# Sequence changes in a minibinder against a YbaK-domain protein

The target was a YbaK/aminoacyl-tRNA synthetase-associated domain-containing protein from Dictyostelia, possibly a single domain of it, and the binder was an 86-residue, three-helix minibinder.

Target sequence: MSNHQLEEKQNSILNKLKSLEERLNNITPPSIITDNQKRIGKVCEEIGLEHELVRVPSPYYTWTLDQRASYLDAFSPEYLLKSIILENTECTNTDTSIPTNSRYYCVIIQYTTKIQSHKIFKFIKNMNSNESAKKFHFTLAQSAESLTGFEYNAVCPIGTTVKIPIIISKHIMDLPRGVPVFLGGGEVDLKLVVDIHSFKEKVESSGNTVFITDVIDTSDNNNNNTENDI

Starting binder: MKRLLRELRGLVRDLLALRKAGKDDDPSDETREEIEYRMFRLVRRIVRRLADDDDDDDDDTRDDREEFRQLRRQFIAVVRERRDLR

A model of the two together, with the target as the first chain:
């Protein structure tokens, strides 16, 4: 097949796709809701958080961040967020009941960034004046599924089995109000779509602790970065 | 909806045939990527809408959902075969 014939066929397919998209946009879809979707939706309604739940296809995580953002109609990749459950294995407490010295934290960062755990350590240490705050070792929580009720790569920061203090990367709070962000929705292929400012306000008013601090790695060695999917 | 489904099915078949004829080093890679994105988004929207249409719960709706799940798997296989990490 010539390059000209290939280009003609590809353009024909592309035009037909655009036509189908327009026709589908005129149809209002019904929805099927899983038990997890019902639970997350109920929590959002109870705390007054406007939200949307959106499914992504199974190869989504093999795509670049730009491709993911385009699929979701996100404004940019900076609006794609991930939630990571960290454990302070040196914590003097065994649970999450004391937010300033909790054994676990739900850390929310942009996919375009990486966690610098030492910054989390300094933030927690500065909130504590006692000797126990000196001992910190943050790692991925081995018990994340039992704490949250979600798989580790599907964490939703609300609707967790155990209430876990949240740390939001400071850079996320710089995003404009009214432009939605995309969080894990409790299933591998599910995204919770919210305004991050409303999210913080409603989660705090519901009785969970939300901290805002710088947690990202801005080191000059950015060019040696191997992508991690955590 | 049924006519949309038939047209999309035909487009997936056309895309699969095109890949058998084409090469990865072909000068239309940017168009190929746009096609894949749009196809994926369109299939996702249709699967969601067919799942949401469970109130009509008939054999034709269930058959259509299963067919589009299979088309999604075929399309995933195409995307995975690309060296597409950028």

The site included the target's N-terminal helix, where Ile13, Leu14, Leu17, Leu20 and Leu24 lay among charged residues, along with strands and loops around Glu50, Phe75 and Pro180. Binder helices 1 and 2 initially lay against that helix. Nothing here was measured; every structure and every effect is a prediction. All mutations were in the binder, and each trial was built on, and compared with, the running best.

## 1. Tyr37→Phe and Met39→Phe

In helix 2, Tyr37 had no stable contact, while Met39 rested against target Leu17. The pair was predicted to improve binding and became the running best. Phe39 only grazed Leu17, but Phe37 settled among target Glu50, His51, Pro180, Val193, Val194 and Asp195, with a backbone hydrogen bond to Gly178. Losing the hydroxyl may have made the ring easier to bury, although neither mutation was tested alone.

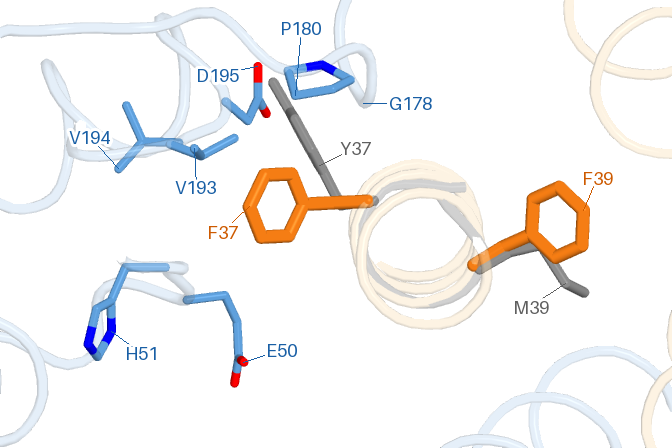
Tyr37→Phe and Met39→Phe with target Glu50, His51, Pro180 and Val193, the old binder superimposed on the new pose (old side chains gray, new orange, target residues blue). Here and below, any dashes link polar atoms that lie close in one sampled model; the text goes by what most predictions agree on, which may be fewer bonds.

## 2. Arg32→Leu

Arg32, in helix 2, just brushed target Gln10. Leucine here was predicted to impair binding severely, and the binder could no longer be placed with confidence. So marginal a contact did not explain the loss.

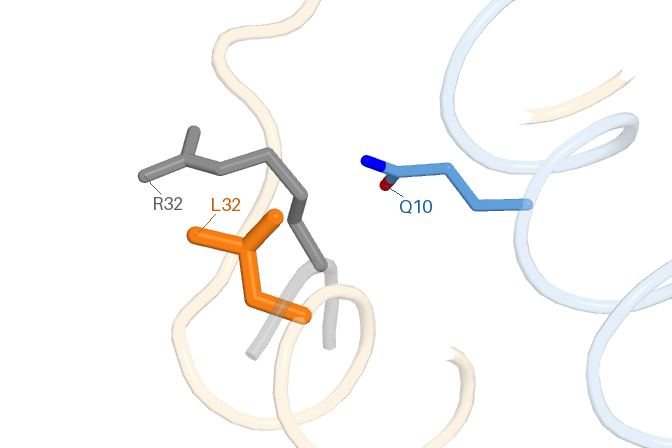
Arg32→Leu beside target Gln10, overlaid on the earlier pose.

## 3. Asp14→Ser

Asp14, in helix 1, lay against target Ile13 and formed a salt bridge with Lys16. A large impairment of binding was predicted, with no reliable pose. Serine is short and neutral, so losing the charge pair was a plausible cause.

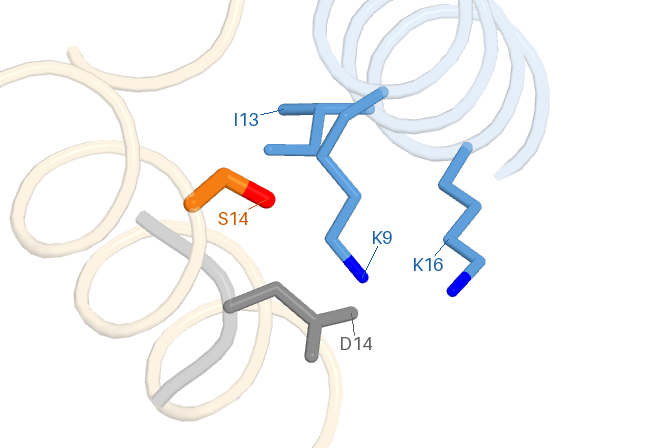
Asp14→Ser with target Lys9, Ile13 and Lys16, overlaid on the earlier pose.

## 4. Lys23→Phe and Ile35→Arg

Lys23 sat in a loop without a lasting contact, whereas Ile35, in helix 2, nestled against target Gln10, Ile13, Leu14 and Leu17. Together the mutations were predicted to impair binding greatly. No dependable pose emerged. A charge on this largely nonpolar patch was the likelier cause, though the exposed phenylalanine could have contributed.

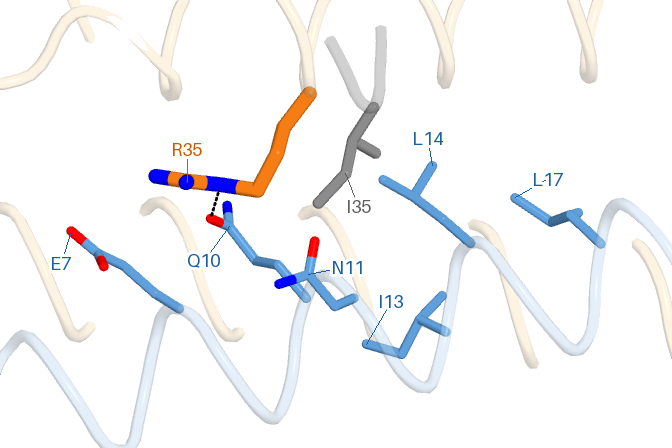
Ile35→Arg with target Gln10, Ile13, Leu14 and Leu17.

## 5. Asp14→Glu and Ala51→Arg

Asp14 touched target Ile13 and paired with Lys16; Ala51, in helix 2, had no regular partner. This combination was predicted to improve binding and was carried forward. Glu14 kept the salt bridge, and Arg51 just reached target Tyr71. Glutamate's longer reach and greater helix propensity may have helped, but its share could not be separated from the arginine's.

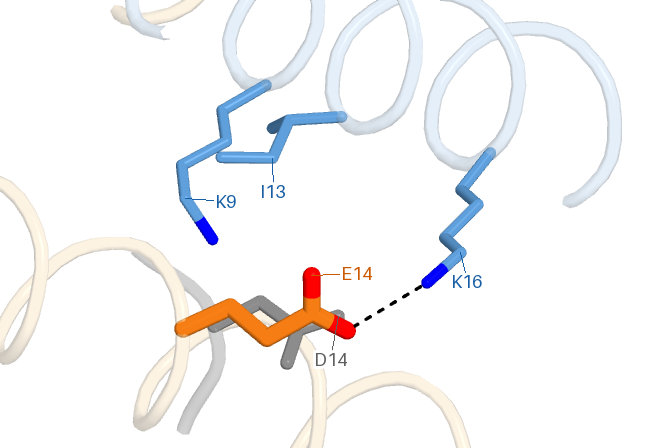
Asp14→Glu with target Lys9, Ile13 and Lys16.

## 6. Arg32→Tyr and Arg80→Met

Arg32 lightly touched target Gln10. Arg80, in helix 3, leaned on target Phe75 and hydrogen-bonded to its backbone. The prediction was for strongly impaired binding, without a credible pose. Both replacements of Arg32 had now accompanied a lost pose, hinting at a role its contacts did not reveal, though Met80 also gave up a hydrogen bond.

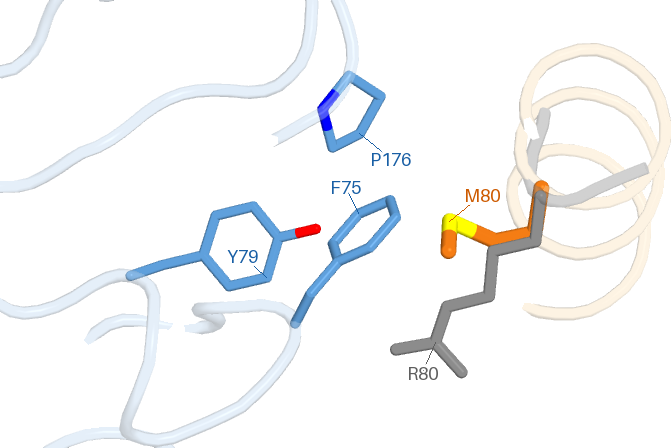
Arg80→Met with target Phe75, Tyr79 and Pro176, overlaid on the earlier pose.

## 7. Glu7→Tyr and Leu85→Tyr

Glu7, in helix 1, lay on target Leu20 and formed a salt bridge with Arg23; Leu85, in the tail, had no persistent contact. The variant was predicted to impair binding and was set aside. Tyr7 rested on target Lys16 and Leu20, while Tyr85 remained unengaged. The ring's packing probably did not repay the lost salt bridge.

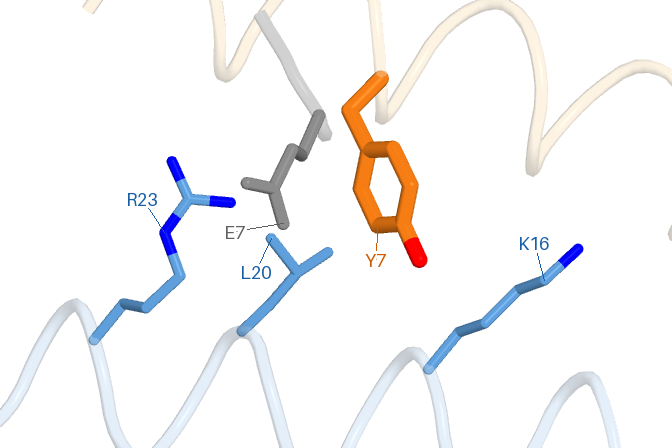
Glu7→Tyr with target Lys16, Leu20 and Arg23.

## 8. Lys23→Ala and Phe39→Tyr

Lys23 still had no stable partner, and Phe39 skimmed target Leu17. Binding was predicted to be heavily impaired, and the pose became uncertain. A hydroxyl near the leucine may have been costly to bury, or the loop may have needed its positive charge; the sparse contacts could not settle this.

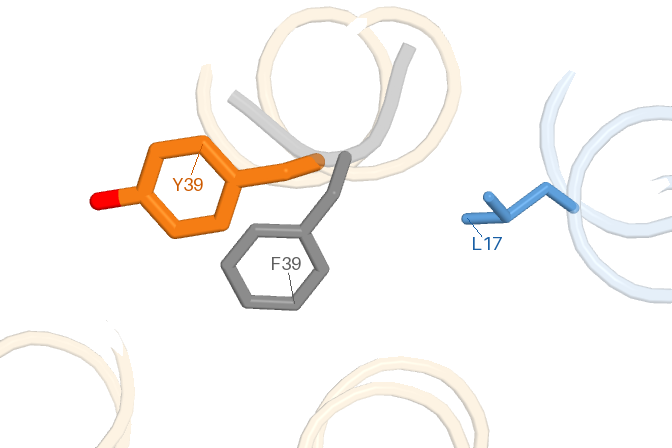
Phe39→Tyr beside target Leu17, overlaid on the earlier pose.

## 9. Glu14→Gln and Phe37→Trp

Glu14 paired with target Lys16, and Phe37 occupied the pocket around target His51, Pro180 and Val193. These mutations were predicted to impair binding. Gln14 offered Lys16 only a neutral hydrogen bond. Trp37 stayed in the pocket but lost the contact with Asp195 and the backbone bond to Gly178. The missing charge, the bulkier ring or both could have been responsible.

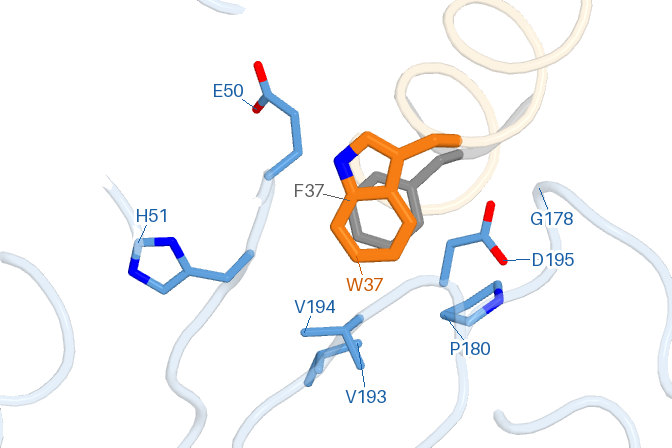
Phe37→Trp with target His51, Gly178, Pro180, Val193 and Asp195.

## 10. Ile35→Arg and Arg44→Ala

Ile35 covered target Gln10, Ile13, Leu14 and Leu17, while Arg44, also in helix 2, formed a salt bridge with target Glu52. A large impairment of binding was predicted. Arg35 turned to target Glu7 and Gln10, Ala44 scarcely reached Asp73, and the binder shifted, breaking its Glu14 salt bridge to target Lys16. As in trial 4, arginine seemed ill suited to the nonpolar patch, although it was never tested alone.

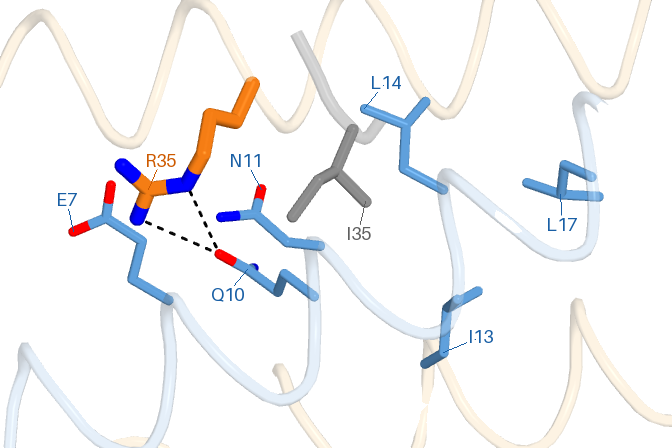
Ile35→Arg with target Glu7, Gln10, Leu14 and Leu17.

## 11. Glu14→Val and Leu18→Asp

In helix 1, Glu14 held target Lys16, and Leu18 lay against target Met1, Leu6, Lys9 and Ile13. The double mutation was predicted to impair binding sharply. Val14 made no lasting contact, and Asp18 traded the leucine's packing for a salt bridge with Lys9. That new pair apparently could not replace both the old one and the hydrophobic contact.

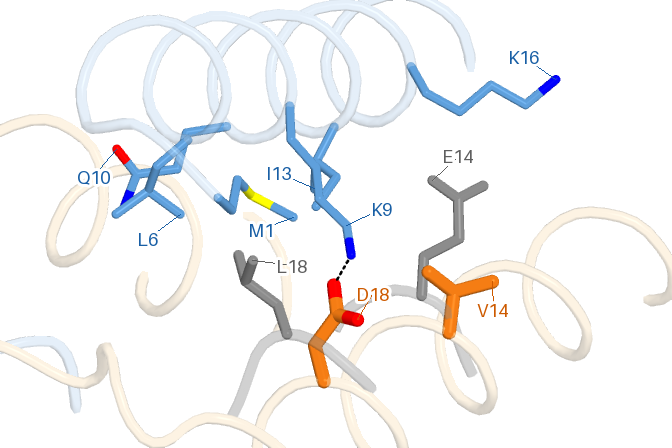
Glu14→Val and Leu18→Asp with target Leu6, Lys9, Ile13 and Lys16.

## 12. Arg38→Glu

Arg38, in helix 2, bridged target Glu21 and Glu50, though it also lay against the like-charged Lys18. Reversing its charge was predicted to impair binding severely. Glu38 touched target Leu14 and Leu17 but faced both glutamates, and binder Phe37 lost its backbone bond. Repulsion probably outweighed the new salt bridges from binder Glu34 and Arg45 to target Lys18 and Glu21, respectively.

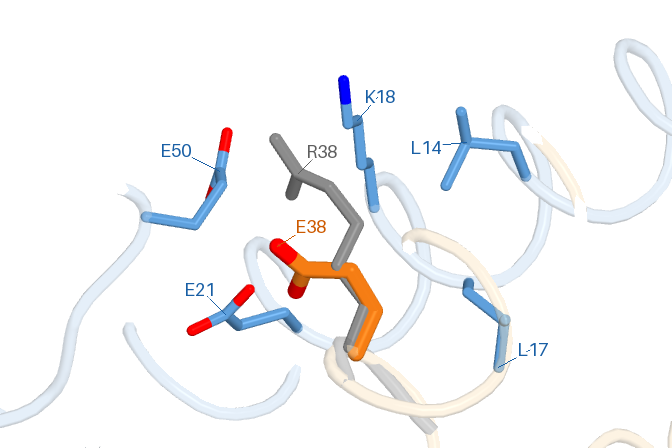
Arg38→Glu with target Lys18, Glu21 and Glu50.

## 13. Ile76→Leu

Ile76, in helix 3, rested on target Phe75. Leucine was predicted to improve binding, and this variant became the running best. Leu76 touched both Phe75 and Val179; binder Phe40 also reached target Gly178, and binder Arg69 paired with target Asp73. Branching farther from the backbone probably let the side chain fit these nonpolar loop residues better.

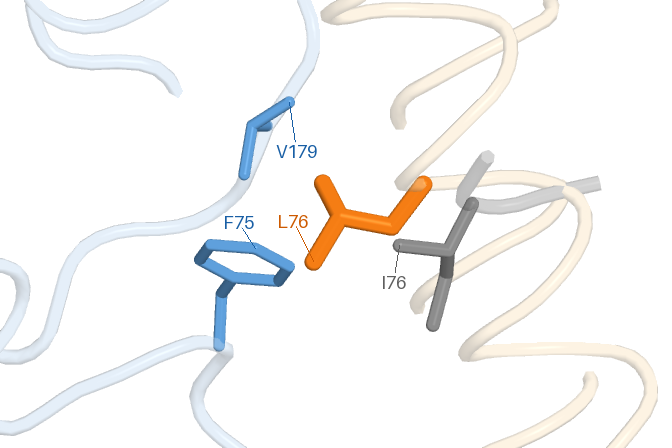
Ile76→Leu with target Phe75 and Val179.

## 14. Glu34→Lys, Arg41→His and Arg51→Gly

All three positions lay in helix 2. Glu34 touched target Leu14 near the like-charged Glu50, Arg41 bridged target Glu21 and Glu50 and bonded to the His51 backbone, and Arg51 rested on target Tyr71. Greatly impaired binding was predicted. Lys34 lay against Glu50, His41 engaged only Glu52, and Gly51 had no stable contact. Dismantling the Arg41 network was a likely cause, though glycine may also have loosened the helix.

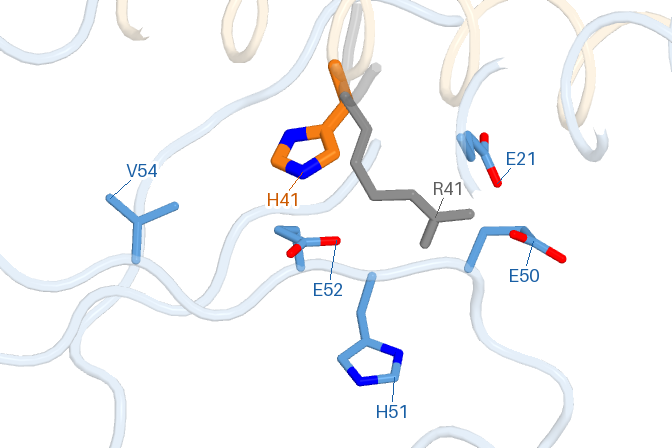
Arg41→His with target Glu21, Glu50, His51 and Glu52.

## 15. Leu8→Met, Pro27→Ala and Arg48→His

Leu8, in helix 1, lay on target Leu20, and the loop residue Pro27 made a backbone hydrogen bond to target Arg177. Arg48, in helix 2, brushed target Val54, Arg55 and Tyr71. The set was predicted to impair binding. His48 packed against Tyr71 and bonded to its backbone, but Met8 only grazed Leu20, and Ala27 exchanged Arg177 for faint contacts with target Asn3 and Glu7. A more flexible loop and looser packing may have outweighed the histidine's gain.

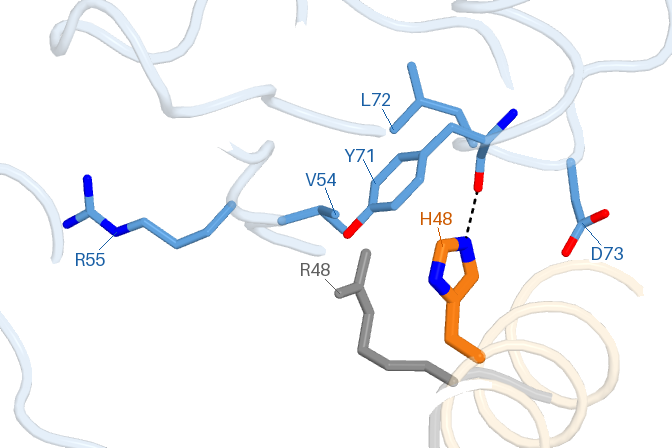
Arg48→His with target Val54, Arg55 and Tyr71.

## 16. Arg38→Glu

This mutation recurred on the binder carrying Leu76, where Arg38 still bridged target Glu21 and Glu50. It was predicted to impair binding by a wide margin. Glu38 again faced both acids, and binder Arg41 lost its salt bridge to Glu50. The repetition supported the inference that this acidic patch disfavored another carboxylate.

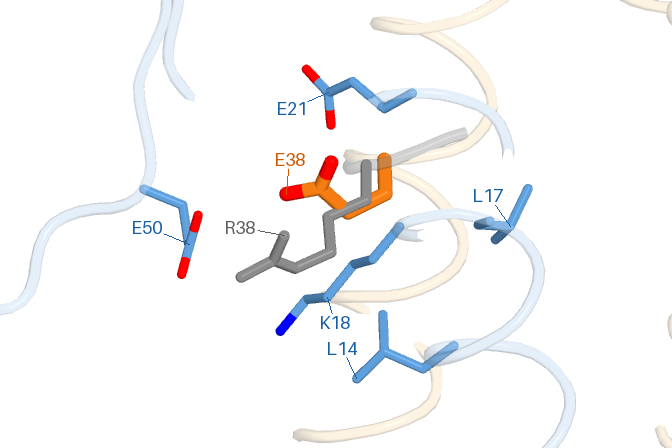
Arg38→Glu with target Leu17, Glu21 and Glu50.

## 17. Thr31→Leu, Arg45→Lys and Arg72→Ala

In helix 2, Thr31 touched target Gln10, while Arg45 lay on target Leu24 and Glu52 and hydrogen-bonded to Asn25. Arg72, in helix 3, paired with target Asp73. The three mutations were predicted to improve binding and were retained. Leu31 stayed on Gln10, and Ala72 met target Phe75. Lys45 kept the arginine's contacts and added a salt bridge to target Glu21, which binder Arg38 released. Better charge pairing or nonpolar packing may have helped, but no mutation could be credited individually.

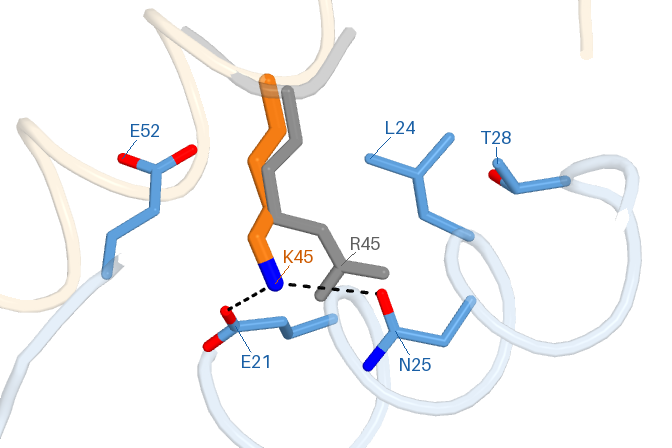
Arg45→Lys with target Glu21, Leu24, Asn25 and Glu52.

## 18. Lys23→Arg and Arg80→Leu

Lys23 remained without a regular partner, and Arg80 now rested on target Pro176. Binding was predicted to be essentially unchanged, so the running best stood. Arg23 hydrogen-bonded to target Asn3, and Leu80 kept the proline contact. Position 80 apparently did not need a charge in this design.

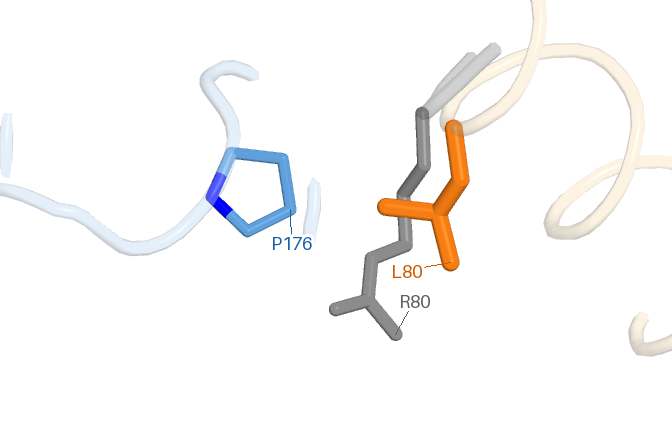
Arg80→Leu beside target Pro176.

## The resulting design and the target's preferences

The best design overall came from trial 17 and carried Asp14→Glu, Thr31→Leu, Tyr37→Phe, Met39→Phe, Arg45→Lys, Ala51→Arg, Arg72→Ala and Ile76→Leu. It was predicted to bind far better than the starting binder, with a confidently modelled interface.

Final binder: MKRLLRELRGLVRELLALRKAGKDDDPSDELREEIEFRFFRLVRKIVRRLRDDDDDDDDDTRDDREEFRQLARQFLAVVRERRDLR

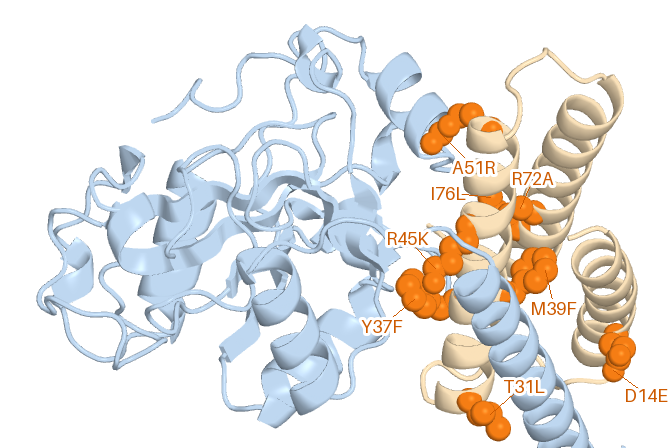
The final complex, with the target pale blue, the binder pale orange and side chains differing from the start as orange spheres.

The predictions favored hydrophobic side chains along the target's N-terminal helix, notably binder Leu18 and Ile35, and on its loops, with Phe37 against target Pro180 and Val193 and Leu76 against target Phe75 and Val179. Around these they favored complementary charges: acids at binder positions 7 and 14 facing target Arg23 and Lys16, and basic residues at 38, 41, 44 and 45 facing target Glu21, Glu50 and Glu52.

Single mutations gave the firmest evidence, favoring leucine at binder position 76 and disfavoring glutamate at 38, serine at 14 and, without an evident reason, leucine at 32. Combined mutations argued more tentatively against charges at 18 and 35, tryptophan at 37 and tyrosine at 7 or 39. Overall, the predictions favored keeping close nonpolar packing over trading it for a new salt bridge.